Q: The target is a putative heme/steroid binding protein from Clostridium, possibly just one domain of it: MGESISFMEQYNKPISNDEQLQMALRVMSSYFEFKRISEILEAYDRQQKQFTIEELSQYNGKNGKPVYVAVDGIVYDLSNVKQWASGMHFDVVAGKDLTAEFNSHHGIKKVLENKQKVGILI

The starting nanobody, numbered sequentially along its chain, is: QVQLVESGGGLVQPGGRLRLSCAASGFIPGIKSMQWYRQSPGTERELVAAIRIDSGITDYGDSVKGRFTISRDNAKTTVYLEMNSLKPEDTATYYCSAWRGTEQYWGRGTQVTVSS

Computed backbone of the complex, before any changes:
Amino acid sequence: MGESISFMEQYNKPISNDEQLQMALRVMSSYFEFKRISEILEAYDRQQKQFTIEELSQYNGKNGKPVYVAVDGIVYDLSNVKQWASGMHFDVVAGKDLTAEFNSHHGIKKVLENKQKVGILI
Amino acid sequence: QVQLVESGGGLVQPGGRLRLSCAASGFIPGIKSMQWYRQSPGTERELVAAIRIDSGITDYGDSVKGRFTISRDNAKTTVYLEMNSLKPEDTATYYCSAWRGTEQYWGRGTQVTVSS
Repeated sequence: MGESISFMEQYNKPISNDEQLQMALRVMSSYFEFKRISEILEAYDRQQKQFTIEELSQYNGKNGKPVYVAVDGIVYDLSNVKQWASGMHFDVVAGKDLTAEFNSHHGIKKVLENKQKVGILI
Repeated sequence: QVQLVESGGGLVQPGGRLRLSCAASGFIPGIKSMQWYRQSPGTERELVAAIRIDSGITDYGDSVKGRFTISRDNAKTTVYLEMNSLKPEDTATYYCSAWRGTEQYWGRGTQVTVSS
């Protein structure tokens, strides 16, 4: 009377709800990890992009284009800067190599402290 | 990839209004700005409005200033174009676009027709 489980009952036992949940969590965890790694690799590739000065000049903020500026050979995304220091205006700075300008005005470099690096100038 | 889907186009009488929507899907992180462009047959595609997603800063083409308004939802995945005081000259296919890094993505467009 219950000392043995039906042989067919053992073979037909469905995957428990806990086992289904654990499988789903493993799939989601793998997906999340893959997405995170993909985002890191894309950021790395952007930091390695090489811009010529002509190419850089296209990112001048017009029509929603990114606002890119090069300083000391590094290209930064300044698209979210709303106001510029005195003497530095959007239509003067976007899409340009401003190494000399930034190096001659040390306080201006604070604009760069937390900005995304998106490549190098060659 | 980023996919952009426009909706809300249609036929409207002069002086009327329409609201266009553009939903972004796919790989959304990194989209910095979204735009509306329009094109009539035989003309070049022209900017109508642009919005920077994080700051909310907007810009408009001269012919629509004061009549059209671009905005974004709280999730920053959908942008809208509120079109008021519509004129026959506004008849065009309206395209949504987005910049992510150095890549510009385009929707398939939605038709807006302003006629009696």

A: Every structure and binding outcome here comes from computation rather than experiment.

Q: Is the W99E, G101T variant predicted to bind less well than the starting design?

A: Yes, far weaker binding is predicted. In the starting CDR3, W99 rests against the target's loop residues K65 and P66, while G101 grazes its P66 and Y68. The variant has no reliable pose. Trading a broad ring for a charged side chain may remove important packing, but the threonine could also contribute. The starting design remains the incumbent.

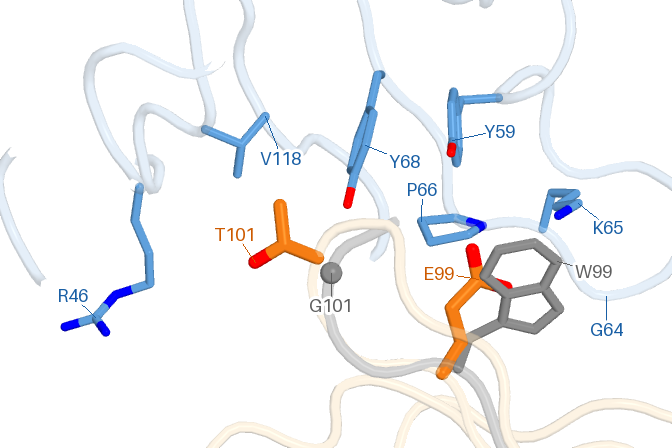
W99E and G101T near target K65, P66 and Y68, with old side chains gray, new ones orange and target residues blue. Throughout, dashed lines are the polar contacts of just the one model drawn; the discussion ignores those that don't recur across predictions.

Q: True or false: relative to the incumbent, G101Y alone is predicted to favor binding.

A: True, and it becomes the incumbent. Where glycine has no side chain to offer, tyrosine lies against R46 on a target helix and hydrogen-bonds to it, while its backbone bonds to the target's strand residue Y68. An aromatic ring with a polar tip suits arginine's flat, charged end, which probably explains the gain.

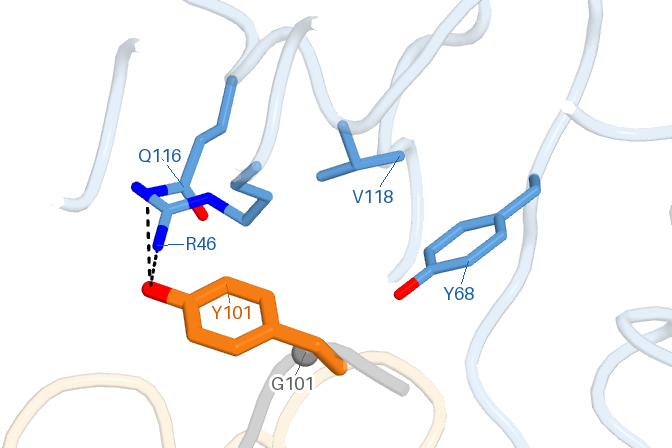
G101Y with target R46, Y68, Q116 and V118.

Q: Is the target expected to be bound less tightly after W99L and Y101S?

A: Yes, much less tightly, the prediction says. Both CDR3 rings go: the one against target K65 and P66, and the one against target R46. No credible pose emerges, perhaps because the smaller residues cannot cover those surfaces.

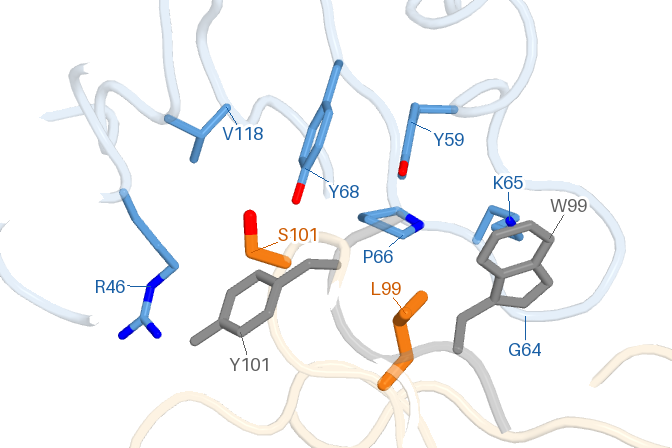
W99L and Y101S with target R46, K65, P66 and Y68.

Q: Is the R52K, Y101I, T102I variant an improvement over the incumbent?

A: No, it's a large predicted step backward. In the incumbent, CDR2's R52 hydrogen-bonds to the target backbone at G61 and K65, Y101 engages target R46, and T102 nestles against target K49, F51 and Y59. The variant cannot be placed with confidence, so the disruption cannot be traced to any one site.

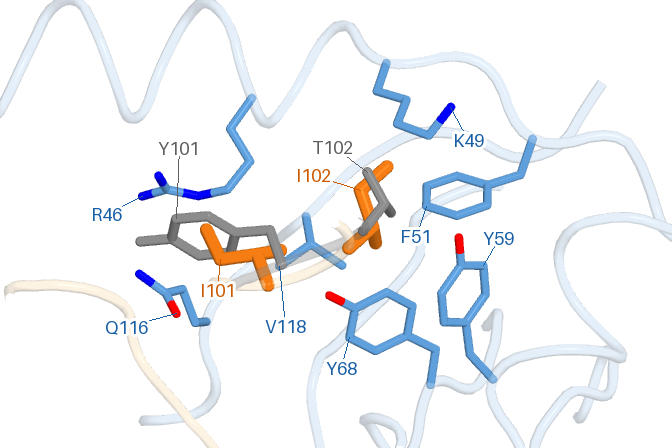
Y101I and T102I, laid onto the earlier design's pose, with target R46, K49, F51 and Y59.

Q: What happens to predicted binding in the K32R, R52S variant?

A: It likely drops sharply. In CDR1, R32 preserves the lysine's salt bridge to target D77 and adds a hydrogen bond to target Q116. S52 gives up the arginine's bonds to the target backbone and only brushes S79, though the binder's Q35 and Y37 gain bonds to the backbone of target G64 and N63. With gains alongside losses, the contacts don't readily explain so large a fall.

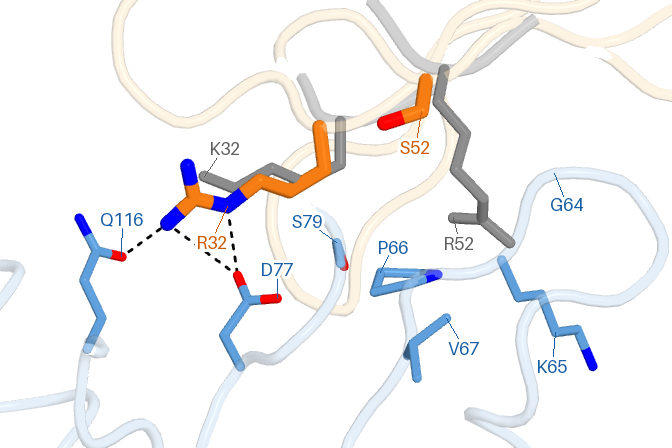
K32R and R52S with target G64, K65, D77, S79 and Q116.

Q: Is weaker binding expected with R100L and Y101Q?

A: Yes, much weaker binding is expected. The incumbent's R100 forms a salt bridge with E42 on the target helix, though it also sits near the like-charged R46. Leucine cannot make that bridge, and glutamine lacks the ring that Y101 lays on R46. The variant finds no dependable pose.

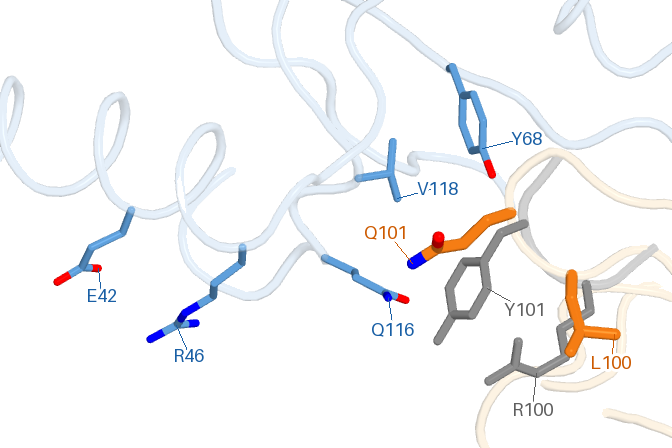
R100L and Y101Q with target E42, R46 and Y68.

Q: True or false: F27L with Y101Q would favor modelled binding.

A: False; the pair is predicted to disfavor it. Neither residue at CDR1 position 27 holds a steady contact. Q101 still leans on target R46 but loses the hydrogen bonds to R46 and Y68, making it the likelier cause. The drop is milder than when Y101Q comes with R100L, which suggests the binder's R100 is useful.

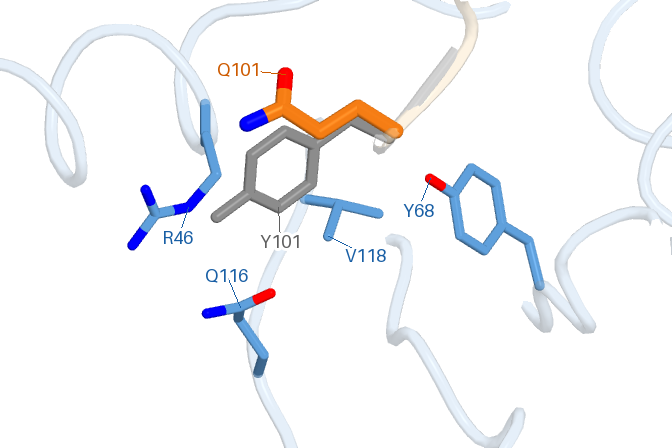
Y101Q with target R46, Y68, Q116 and V118.

Q: Is the target predicted to be bound less tightly after K32P and W99I?

A: Yes, less tightly, as computed. Proline abandons the salt bridge to target D77 and makes no lasting contact of its own. I99 still reaches target K65 but misses P66, which the wider tryptophan covers. The binder's R52 gains a hydrogen bond to target S79, apparently too little to compensate.

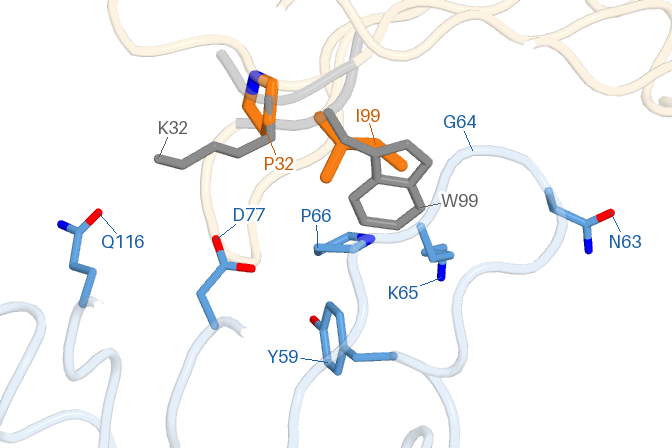
K32P and W99I with target K65, P66 and D77.

Q: Is the K32S, D54L variant an improvement?

A: Yes, a predicted improvement, and the new incumbent. S32 drops the salt bridge to target D77 and only skims P66, S79 and N80, so that bridge seems dispensable. In CDR2, D54 has no steady contact, whereas L54 settles against target N80. The neighboring S55 now packs on N80 too, and its backbone hydrogen-bonds to target N80 and K82. Engaging this loop plausibly drives the gain, though neither mutation is tested alone.

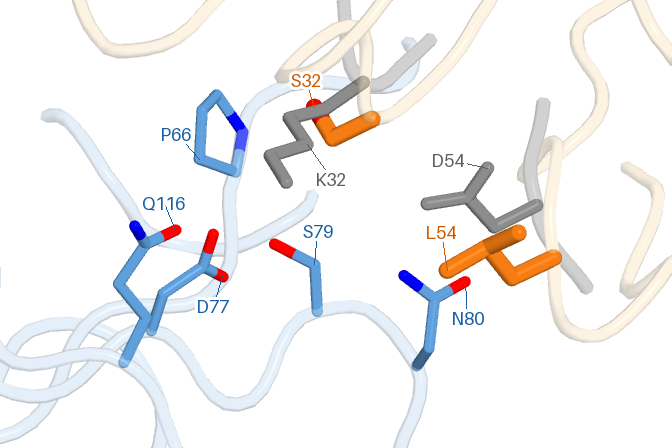
K32S and D54L with target P66, D77, S79 and N80.

Q: What happens to computed binding with F27R and S55A?

A: It likely goes up, and both mutations carry forward. Unlike the phenylalanine, R27 reaches the target, forming a salt bridge with E42. A55 retains serine's packing and backbone bonds with target N80 and K82, so the hydroxyl appears unnecessary. Elsewhere, the binder's Y101 gains packing on target Q116 and V118, while its S33 stops packing on target G64. The added charge pair is an appealing explanation, but it is not isolated.

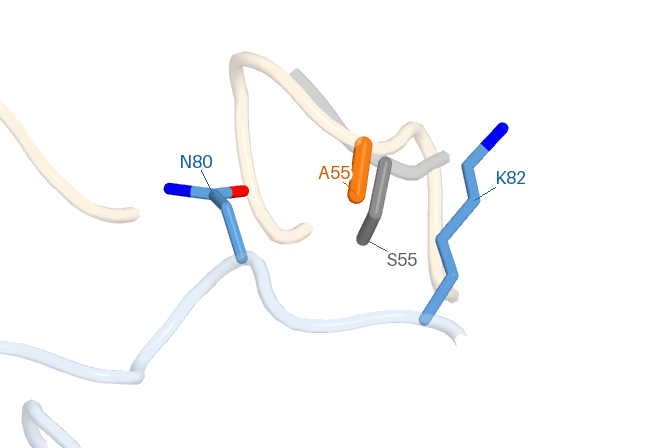
S55A with target N80 and K82.

Q: Is the R52D, A55N variant expected to bind less well?

A: Yes, far poorer binding is predicted. The incumbent's R52 bonds to the target backbone at G61 and K65 and rests on S79, while A55 sits against target N80 and K82. The variant yields no trustworthy pose. Aspartate's negative charge may be unwelcome near backbone carbonyls, or asparagine may crowd the loop.

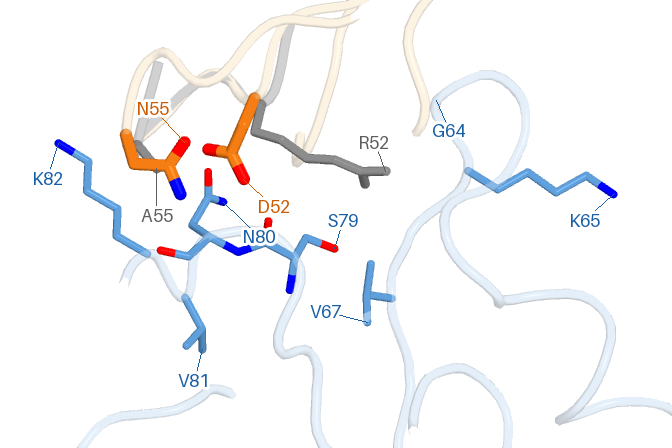
R52D and A55N, laid onto the earlier design's pose, with target K65, S79, N80 and K82.

Q: True or false: I53V with Y101V is expected to favor binding.

A: False; it would strongly disfavor predicted binding. Either residue at CDR2 position 53 merely grazes target N80. V101 makes a backbone bond to target Y68 but loses tyrosine's packing on R46, Q116 and V118 and its bond to Q116, probably the main cost. The binder's R52 also shifts its bonding from target G61 and K65 to S79, and its S32 gains contacts with target P66 and D77.

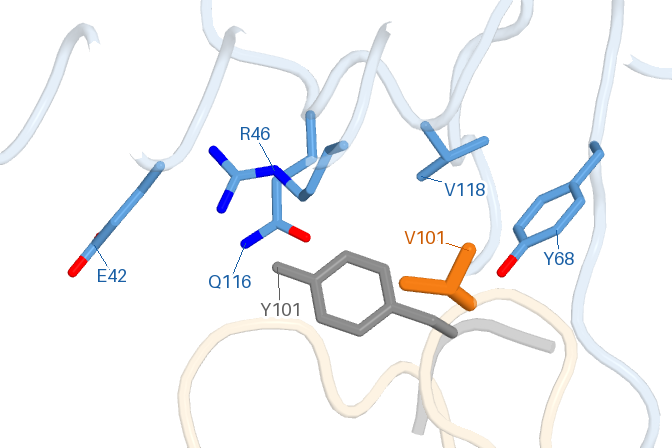
Y101V with target R46, Y68, Q116 and V118.

Q: Will the target be bound less tightly, by prediction, after L54I, I57L and Y101N?

A: Yes, less tightly, as modelled. I54 matches leucine's contacts with target N80, but L57, also in CDR2, loosens the packing on target K82. N101 hydrogen-bonds to target Q116 and Y68 without the ring's packing, hinting that polar bonds alone fall short there. The binder's S33 and R52 lose bonds to the target backbone, while its S32 gains bonds to target D77 and N80.

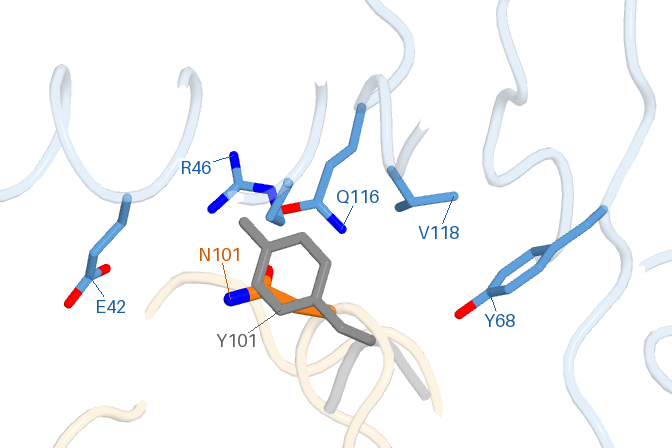
Y101N with target R46, Y68, Q116 and V118.

Q: Is the R27H, A55L variant an improvement?

A: No, it's a computed step backward. Histidine, shorter and mostly neutral, loses the salt bridge to target E42. L55 still presses on target N80 and K82, but its backbone bonds to them vanish, as do the binder's L54 bond to N80 and I57 packing on K82. The bulkier residue may push CDR2 out of position, though the lost bridge could matter as much.

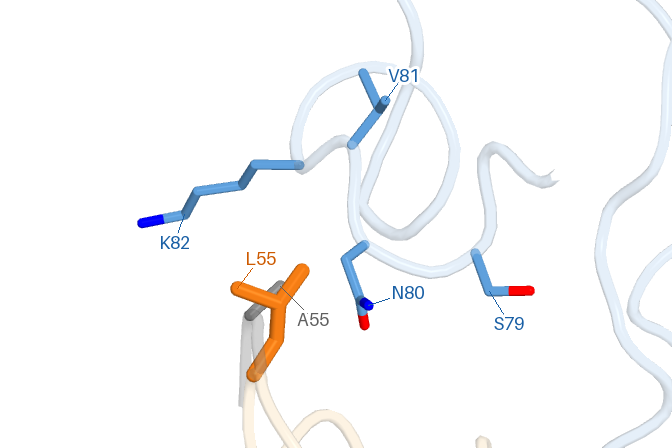
A55L with target S79, N80, V81 and K82.

Q: What happens to predicted binding with R52A, T102S and E103D?

A: It likely rises, giving a new incumbent. A52 surrenders arginine's bonds to the target backbone and packs on N80, so arginine is not essential there. S102 keeps only K49 of threonine's target partners. D103 forms a salt bridge with target R46, which the longer glutamate only grazes. In CDR1, G30 gains a backbone bond to target Q116 and S32 bonds to target D77 and N80, while the binder's S33 and Q35 lose contacts with target G64. These new polar pairings may outweigh the losses, but no single mutation can take the credit.

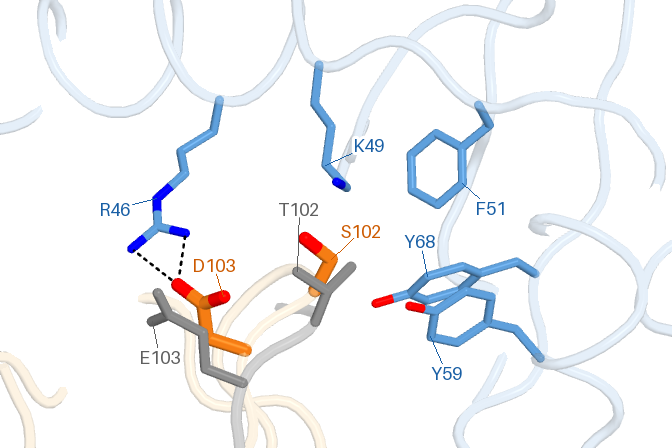
T102S and E103D with target R46, K49, F51 and Y59.

Q: Is weaker binding predicted with L54G and Y101R?

A: Yes, far weaker binding is expected. G54 keeps the backbone bond to target N80 but loses the packing. Nearby, the binder's A55 loses its bond to target K82, and its I57 comes off N80. R101 still contacts target R46, Y68 and Q116, yet puts a positive charge against R46. A looser CDR2 and charge repulsion could both contribute.

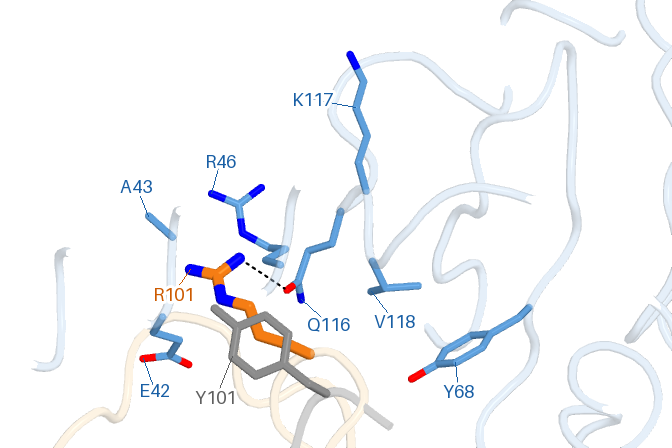
Y101R with target E42, R46, Y68 and Q116.

Q: Which design is best overall?

A: The one combining F27R, K32S, R52A, D54L, S55A, G101Y, T102S and E103D. It has a confidently modelled interface and is predicted to bind far better than the start: QVQLVESGGGLVQPGGRLRLSCAASGRIPGISSMQWYRQSPGTERELVAAIAILAGITDYGDSVKGRFTISRDNAKTTVYLEMNSLKPEDTATYYCSAWRYSDQYWGRGTQVTVSS

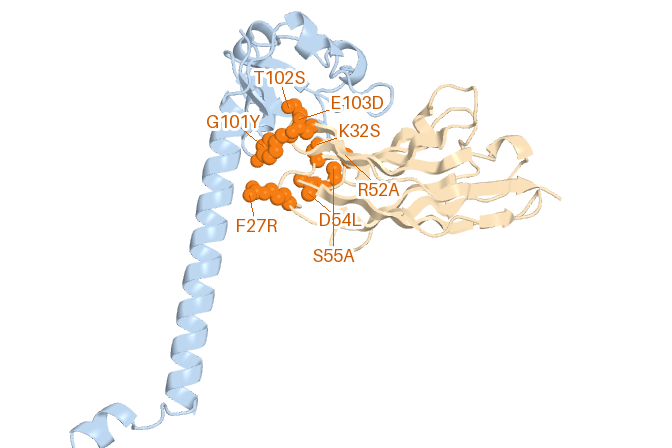
The whole final complex, with the target pale blue, the binder pale orange and side chains that differ from the start as orange spheres.

Q: What does this target want from a binder?

A: The predictions favor tyrosine at binder position 101, against target R46 and Q116; it is the only mutation supported in isolation. They also favor complementary charges along the target helix, with R27 and R100 meeting E42 and D103 meeting R46. The broad ring of W99 covers target Y59, K65 and P66, and framework Y37 and L47 meet the target around N63.

Against target N80 and K82, the favored CDR2 has alanines at 52 and 55, hydrophobic L54 and I57, and backbone hydrogen bonds from 54 and 55. Small serines suit binder position 32, beside target D77, and position 102, beside target K49.

The predictions argue against removing the rings at 99 or 101, losing the arginines at 27 or 100, enlarging 55, or stripping 54 to glycine. Each of those changes comes with another mutation, so these cautions remain inferences.